Designing an antibody Fv against a Bacillota acyl carrier protein

Target, acyl carrier protein: MEKKRIIEAIHEQVKAADFDDHGKAVLSMKDVADGQLIMDVLEELKSDTTFDFDFDLDKMELTVHNPEDDLDGFIRRHPSPQKCK

Starting Fv: VH: EVQLVESGGGLVQPGGSLRLSCAASGFTVLYHEIHWVRQAPGKGLEWVASIDDFFGKTSYADSVKGRFTISADTSKNTAYLQMNSLRAEDTAVYYCARPGTGKDLGGGFSRALFYWGQGTLVTVSS VL: DIQMTQSPSSLSASVGDRVTITCRASQSVVILLAWYQQKPGKAPKLLIYSASYLQSGVPSRFSGSRSGTDFTLTISSLQPEDFATYYCQQGYSYPFTFGQGTKVEIK

Computed backbone of the complex, before any changes:
């Protein structure tokens, strides 16, 4: 329930976000949840997605990358897939 | 286990409408892209549409723009393809598919379609 | 749109043969090219992603390579179960596009 609420809040902010020329947006998490809980949610998302999140705990700011807005830059930051076993 | 199950195919007259469903299990539709790929009888594969519900992005092949709408319902963990103004050339098996992610790729990036449903047949005929 | 030109359209080969299928992109797709195998009545199955990476569970006789915009799928020793149609697909730019397919028949 709390994890779902946090994901929905992030999702709503992402849908409304104004992504820059590099496909990046900075979102405030101050009114969403405790910073540790946000980090826990993001860690789970990263393990099951290719979403590019960077969370600044001191500022309570989440930086989000949209690959579609800067595909070449996104590929460069993820240069090669690694085989699983 | 990741699974995709298409449904909603059938026989429909030209100009008619049909909605296909792609029920997902083993993953959360919100966190992934869902793609529709079709194959006319005896023909090759044609990409139709994709949705990235998390980023609010959709894309369509030119052959279906203005007629087809892809959407997702995260509460049902299901993606949809609403097909309007159907034509004979839309006759095909429709697959839904999902790209690989970090678990599949070891932290890399790829838009290859790792998971496919069984397909649902749409026949547009008088 | 990026066109994927796949050749040959069909081939016949004997068990044990080395089979090569090529795919050329009309413009750069970097490494975002996949190869699929499809048998009649079945969904496509991913073989190779990112030009040269073998999908889990795919036999090691399959390999992929890239030279610029030219991509190659190789089957080092053809087996009876490899009788299928093969497709390349670019995932660099929407719309995603597939090659027209290569039907592999066993003599």
């Amino acid at each position: 329930m709390e994890k779902k609420r946090i994901i929905e809040a992030i999702h709503e902010q992402v849908k409304a976000a104004d992504f820059d020329d590099h496909g990046k947006a900075v979102l405030s998490m101050k009114d969403v949840a405790d910073g540790q809980l946000i980090m826990d949610v993001l860690e789970e998302l990263k393990s099951d997605t290719t979403f590019d999140f960077d969370f600044d705990l001191d500022k309570m700011e989440l930086t989000v990358h949209n690959p579609e807005d800067d595909l070449d830059g996104f590929i460069r930051r993820h240069p090669s897939p690694q085989k699983c076993k | 286990e990741v699974q995709l199950v298409e449904s909603g195919g059938g026989l429909v007259q030209p100009g008619g409408s049909l909605r296909l469903s792609c029920a997902a299990s083993g993953f959360t539709v919100l966190y992934h892209e869902i793609h529709w790929v079709r194959q006319a009888p005896g023909k090759g594969l044609e990409w139709v549409a994709s949705i990235d519900d998390f980023f609010g992005k959709t894309s369509y092949a030119d052959s279906v723009k203005g007629r087809f709408t892809i959407s997702a319902d995260t509460s049902k963990n299901t993606a949809y393809l609403q097909m309007n103004s159907l034509r004979a050339e839309d006759t095909a098996v429709y697959y839904c598919a999902r790209p690989g992610t970090g678990k599949d790729l070891g932290g890399g990036f790829s838009r290859a379609l790792f998971y496919w449903g069984q397909g649902t047949l749409v026949t547009v005929s008088s | 749109d990026i066109q994927m030109t796949q050749s040959p359209s069909s081939l016949s080969a004997s068990v044990g043969d080395r089979v090569t299928i090529t795919c050329r992109a009309s413009q750069s797709v970097v490494i975002l090219l996949a190869w699929y195998q499809q048998k009649p009545g079945k969904a496509p199955k991913l073989l190779i992603y990112s030009a040269s990476y073998l999908q889990s569970g795919v036999p090691s006789r399959f390999s992929g390579s890239r030279s610029g915009t030219d991509f190659t799928l190789t089957i080092s020793s053809l087996q009876p179960e490899d009788f299928a149609t093969y497709y390349c697909q670019q995932g660099y730019s929407y719309p995603f596009t597939f090659g027209q397919g290569t039907k592999v028949e066993i003599k």

The site has three parts. Target H11, V14, F19, F51 and V64 form a largely hydrophobic patch under heavy-chain F54 and F55. The target stretch from L45 to F51 meets CDR-H1 and CDR-H3, and a target helix bearing L71, F74 and I75 meets heavy-chain F109 and the light chain.

Numbering is sequential along each chain, not by an antibody scheme. All structures and binding outcomes are computed predictions, not measurements. Each round starts from the parent sequence, the best design so far.

1. In which direction do heavy-chain K57Y and G106N push predicted binding? Result: Downward, so the parent sequence stays. Beforehand, heavy-chain K57 in CDR-H2 only grazes target N66 and D69, and heavy-chain G106 in CDR-H3 only grazes target Q82. The variant cannot be placed reliably on the target, so contacts do not explain the decline, and neither change can be singled out.

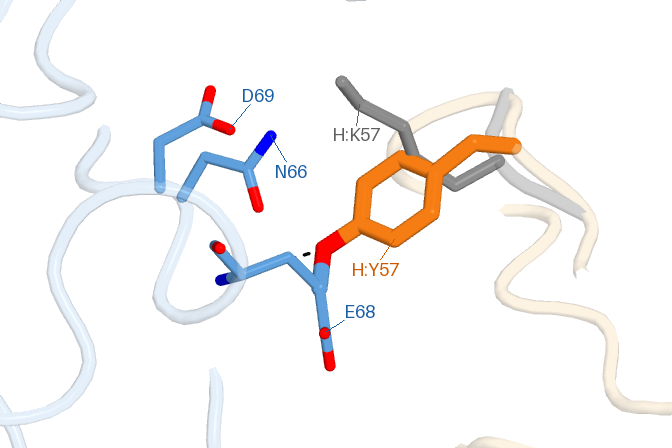
Heavy-chain K57Y near target N66, E68 and D69, with the old side chain gray, the new one orange and target residues blue. Dashes in these pictures mark polar contacts in a single prediction; the text counts only contacts that most of the models share.

2. What word describes the predicted binding consequence of heavy-chain D53P and G102R? Result: Improvement, and a large one; both changes are kept. In CDR-H2, the proline preserves the aspartate's backbone hydrogen bond to target H11. In CDR-H3, the glycine hardly reaches target T49 and T50, whereas the arginine lies against target K46, S47 and T50. It hydrogen-bonds to target H78 and the backbone of K46 and F51, and pairs backbone to backbone with T49. Arginine's long reach and hydrogen-bond donors suit exposed carbonyls, making it the likelier contributor, though neither change is tested alone.

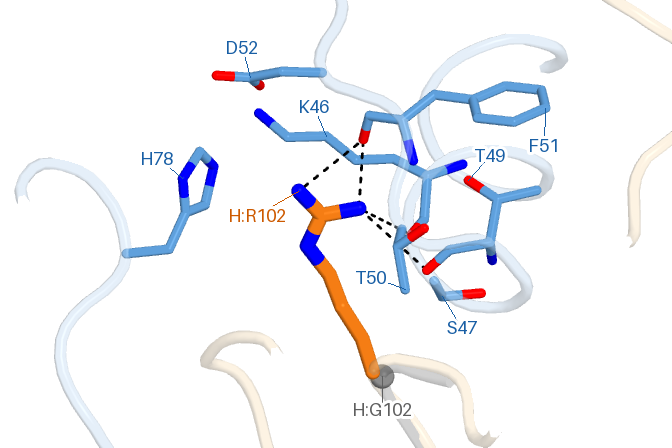
Heavy-chain G102R with target K46, S47, T49, T50, F51, D52 and H78.

3. Is predicted binding diminished in the light-chain Y92K variant? Result: Yes, diminished, and the change is dropped. The CDR-L3 tyrosine rests on target L71 and D72 and hydrogen-bonds to D72. Lysine merely brushes L71 and forms no salt bridge with D72. A flexible, charged side chain seems a poor cover for this helix face, even with an acid nearby.

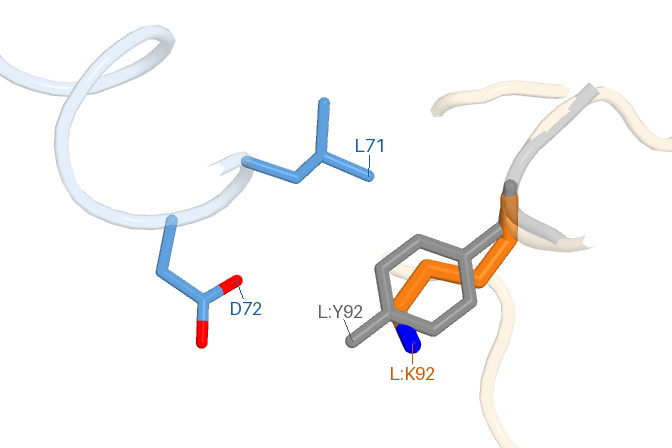
Light-chain Y92K with target L71 and D72.

4. Does heavy-chain Y31L leave predicted binding intact? Result: Yes, and it improves it, so the change joins the parent sequence. The CDR-H1 tyrosine contacts target I7 and L45, while leucine settles against target F51. Elsewhere, light-chain Y53 gains a hydrogen bond to the backbone of target P81, and light-chain Y92 reaches target I75. The smaller nonpolar side chain may let the whole Fv sit more comfortably.

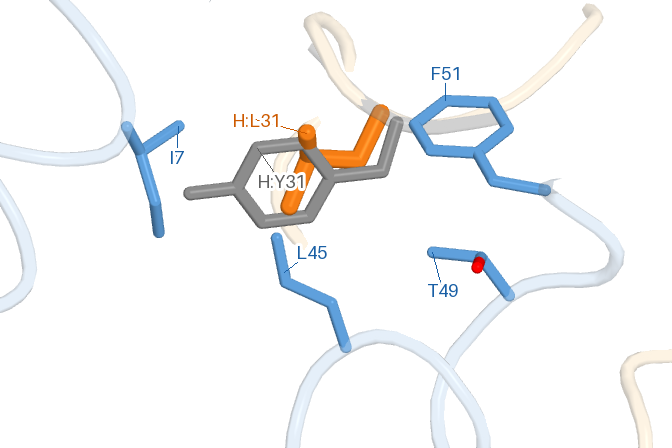
Heavy-chain Y31L with target I7, L45, T49 and F51.

5. Would heavy-chain L31V and F55N strengthen the binder's grip? Result: No, the predicted grip is much weaker, and both are discarded. In the parent sequence, heavy-chain L31 touches target F51, while heavy-chain F55 nestles among target V14, F19, F51, V64, H65 and N66. The variant yields no dependable bound structure. Putting a small polar amide in that hydrophobic patch is a plausible cause, but the shorter valine may also contribute.

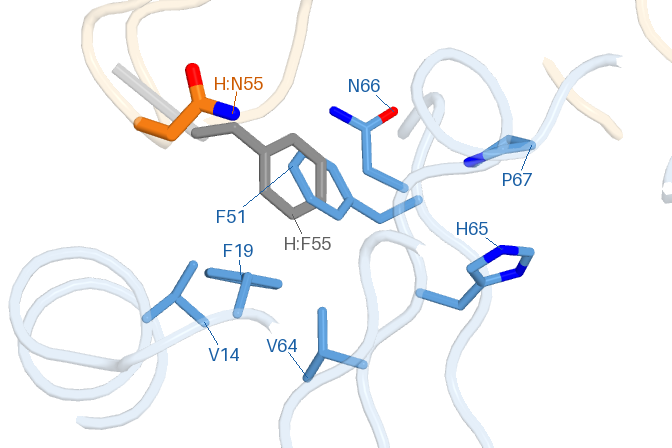
Heavy-chain F55N with target V14, F19, F51, V64, H65, N66 and P67.

6. Would you expect heavy-chain F54I and G100R to destabilise the complex? Result: Yes, it is predicted to be greatly destabilised, so neither is kept. The CDR-H2 phenylalanine lies against target H11, V14, F51 and F53, with a backbone hydrogen bond to H11. The CDR-H3 glycine scarcely meets target T50. The variant's placement is too uncertain to read contacts from. Losing the ring, crowding the loop with arginine, or both could be responsible.

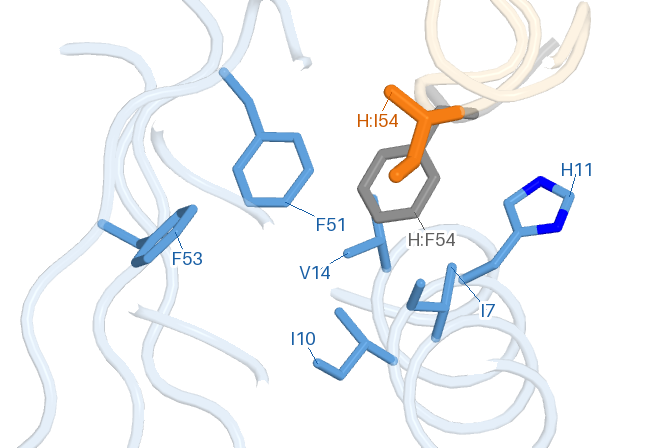
Heavy-chain F54I with target I7, I10, H11, V14, F51 and F53.

7. In which direction does heavy-chain F54V alone push predicted binding? Result: Steeply downward, and the phenylalanine stays. Again no trustworthy complex emerges, and here a single change is responsible. Valine and isoleucine are both hydrophobic, but they branch near the backbone and lack a broad, flat face. The patch around target H11, V14 and F51 probably needs the ring's size and shape.

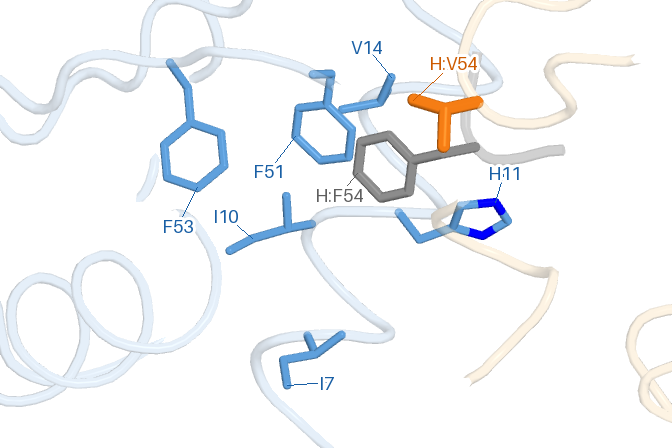
Heavy-chain F54V with target I7, I10, H11, V14, F51 and F53.

8. What verdict describes the predicted effect of light-chain S52D and Y92L on binding? Result: Improvement. Both are carried forward. In CDR-L2, the serine's backbone hydrogen bond to target K83 disappears, and the aspartate finds no lasting partner. In CDR-L3, leucine keeps target L71 but gives up D72 and I75. Meanwhile heavy-chain R102 gains a salt bridge to target D52, and heavy-chain F109 gains packing with target T50 and P67. The benefit may therefore come through a reseated CDR-H3, though it cannot be assigned to either change.

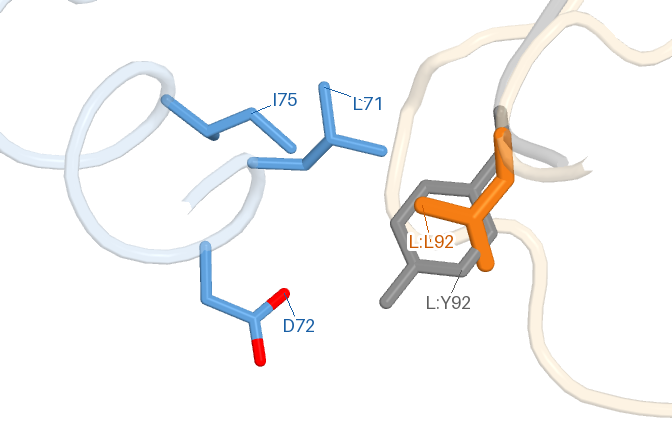
Light-chain Y92L with target L71, D72 and I75.

9. Is predicted binding diminished by heavy-chain S110A with light-chain L92Y? Result: Yes, diminished; the parent sequence stands. Neither serine nor alanine at this CDR-H3 position holds a target contact. The restored tyrosine regains target I75 and its hydrogen bond to D72, yet heavy-chain F109 loses target T50 and P67 and its backbone hydrogen bond with H78. Tyrosine may gain its contacts at the expense of CDR-H3, although the alanine could also disturb that loop.

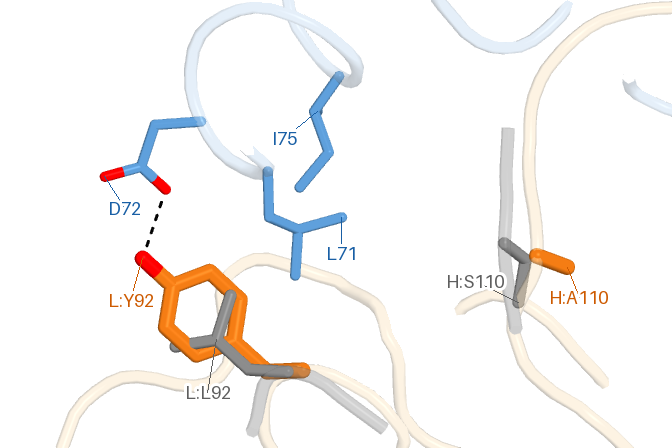
Light-chain L92Y and heavy-chain S110A with target L71, D72 and I75.

10. Do heavy-chain H32Q and D52N leave predicted binding intact? Result: No, they impair it severely and are dropped. In CDR-H1, glutamine hydrogen-bonds to the backbone of target D48, as histidine does. In CDR-H2, the aspartate skims target N66, whereas asparagine leans on target F51. The losses lie elsewhere: heavy-chain F109 no longer bonds to target H78, and light-chain I31 leaves target I75. This round cannot separate the two changes.

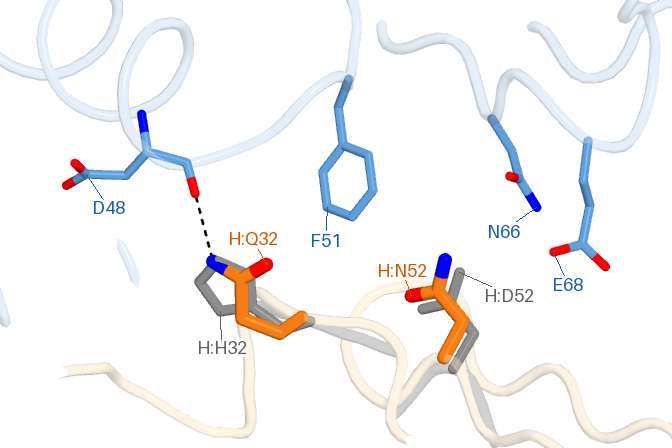
Heavy-chain H32Q and D52N with target D48, F51, N66 and E68.

11. Would heavy-chain S59K strengthen the binder's grip? Result: No, it weakens the modelled grip, so serine remains. This CDR-H2 serine has no persistent target contact, and lysine only just reaches target E68, without a salt bridge. Light-chain V30 and I31 lose target I75, and heavy-chain F109 loses target T50. The added charge apparently offers too little to offset the disturbed packing.

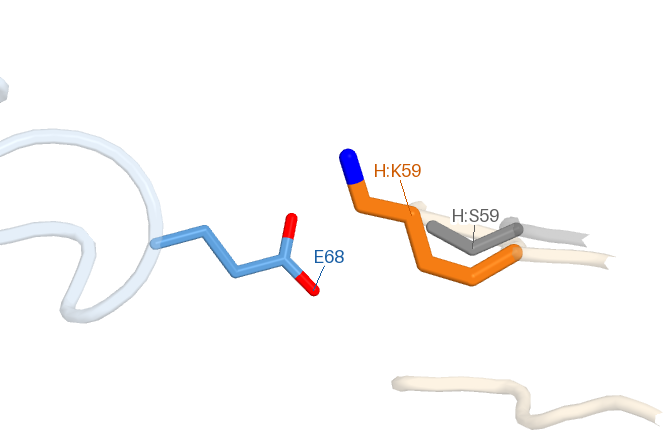
Heavy-chain S59K with target E68.

12. Would you expect heavy-chain H32Q alone to destabilise the complex? Result: Yes, the predicted destabilisation is large, and histidine is retained. This change is thus enough to produce a decline like that in round 10. The hydrogen bond to the backbone of target D48 survives, and heavy-chain K103 even gains a salt bridge to D48. However, heavy-chain F109 loses its bond to target H78, and light-chain V30 and I31 lose target I75. The histidine ring may position neighbouring loops in a way that flexible glutamine cannot.

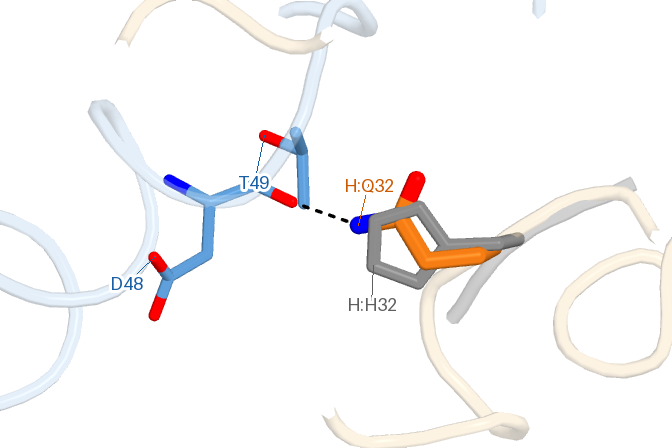
Heavy-chain H32Q with target D48 and T49.

13. In which direction do heavy-chain D52N and P99G push predicted binding? Result: Downward, and neither is adopted. The asparagine trades a glancing contact with target N66 for one with F51. Heavy-chain position 99, in CDR-H3, makes no steady contact as either proline or glycine. Once more, heavy-chain F109 loses its bond to target H78 and light-chain I31 loses target I75, suggesting an indirect effect on the fit.

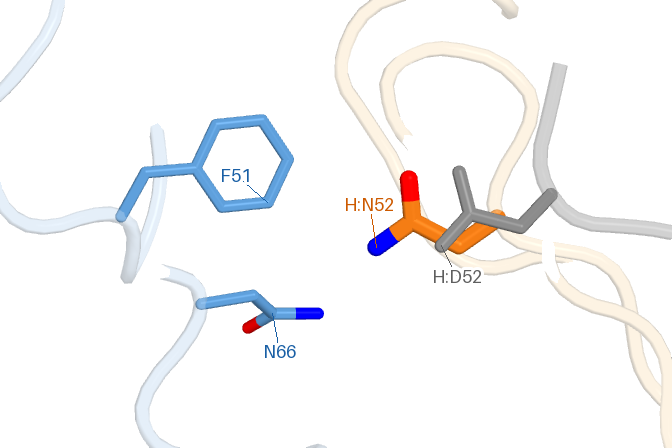
Heavy-chain D52N with target F51 and N66.

14. What word describes the predicted binding consequence of heavy-chain P99G alone? Result: Decline, and a large one; proline stays. Neither residue engages the target, yet the same contacts with target H78 and I75 vanish. Proline restricts the backbone while glycine frees it, so CDR-H3 may lose its shape. Target E68 gains a salt bridge with heavy-chain R111 but also comes close to the like-charged heavy-chain D52. Avoiding that repulsion could explain why the asparagine-bearing variant of round 13 suffers less.

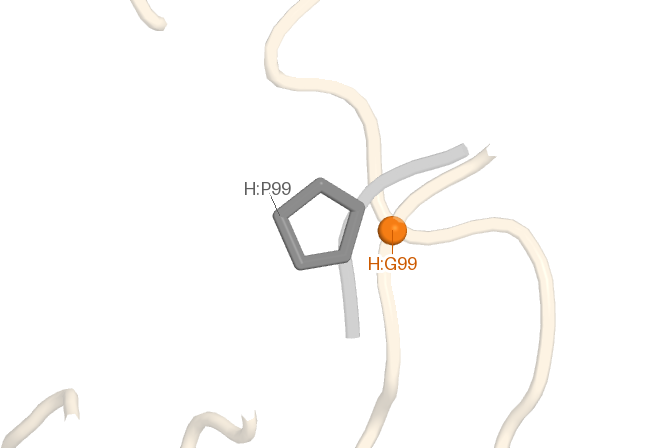
Heavy-chain P99G, with no target residue close enough to be drawn.

15. Is predicted binding diminished by light-chain I31S and Y53N? Result: Yes, diminished, so the parent sequence is unchanged. The CDR-L1 isoleucine covers target I75, while serine makes no lasting contact. The CDR-L2 tyrosine lies along target P81, Q82 and K83, while asparagine only grazes K83. Heavy-chain R102 also loses its salt bridge to target D52. Both small polar replacements give up packing surface, which probably matters, but their separate shares are unknown.

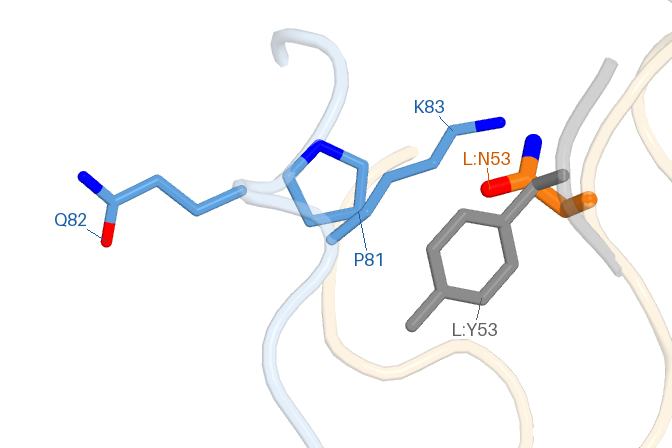
Light-chain Y53N with target P81, Q82 and K83.

The best design overall comes from round 8 and is predicted to bind far better than the start, with a confidently modelled interface. It carries heavy-chain Y31L, D53P and G102R, and light-chain S52D and Y92L.

Final Fv: VH: EVQLVESGGGLVQPGGSLRLSCAASGFTVLLHEIHWVRQAPGKGLEWVASIDPFFGKTSYADSVKGRFTISADTSKNTAYLQMNSLRAEDTAVYYCARPGTRKDLGGGFSRALFYWGQGTLVTVSS VL: DIQMTQSPSSLSASVGDRVTITCRASQSVVILLAWYQQKPGKAPKLLIYSADYLQSGVPSRFSGSRSGTDFTLTISSLQPEDFATYYCQQGLSYPFTFGQGTKVEIK

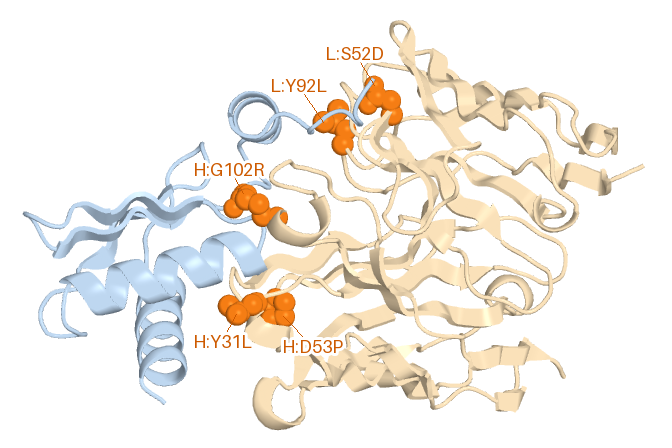
The whole final complex, with the target pale blue, the binder pale orange and side chains that differ from the start as orange spheres.

What does this target want from a binder? The predictions favor aromatic rings at heavy-chain 54 and 55, against the patch around target V14 and F51; the evidence is cleanest for position 54. Nearby, they favor leucine over tyrosine at heavy-chain 31. Arginine at heavy-chain 102, introduced together with proline at heavy-chain 53, appears well suited to the target backbone from K46 to F51 and to target D52 and H78.

On the target helix bearing L71 and I75, the predictions favor nonpolar cover from heavy-chain F109 and light-chain V30, I31, L32 and L92, the last introduced together with light-chain D52. Light-chain Y53 supplies a broad surface along target P81 to K83. Heavy-chain H32 and P99 are worth preserving, probably for the loop shapes they support.

The predictions disfavor shrinking the aromatic anchors, swapping packing residues for small polar ones, loosening CDR-H3 with glycine at heavy-chain 99, and placing lysine at light-chain 92 or heavy-chain 59 merely because a target acid is close.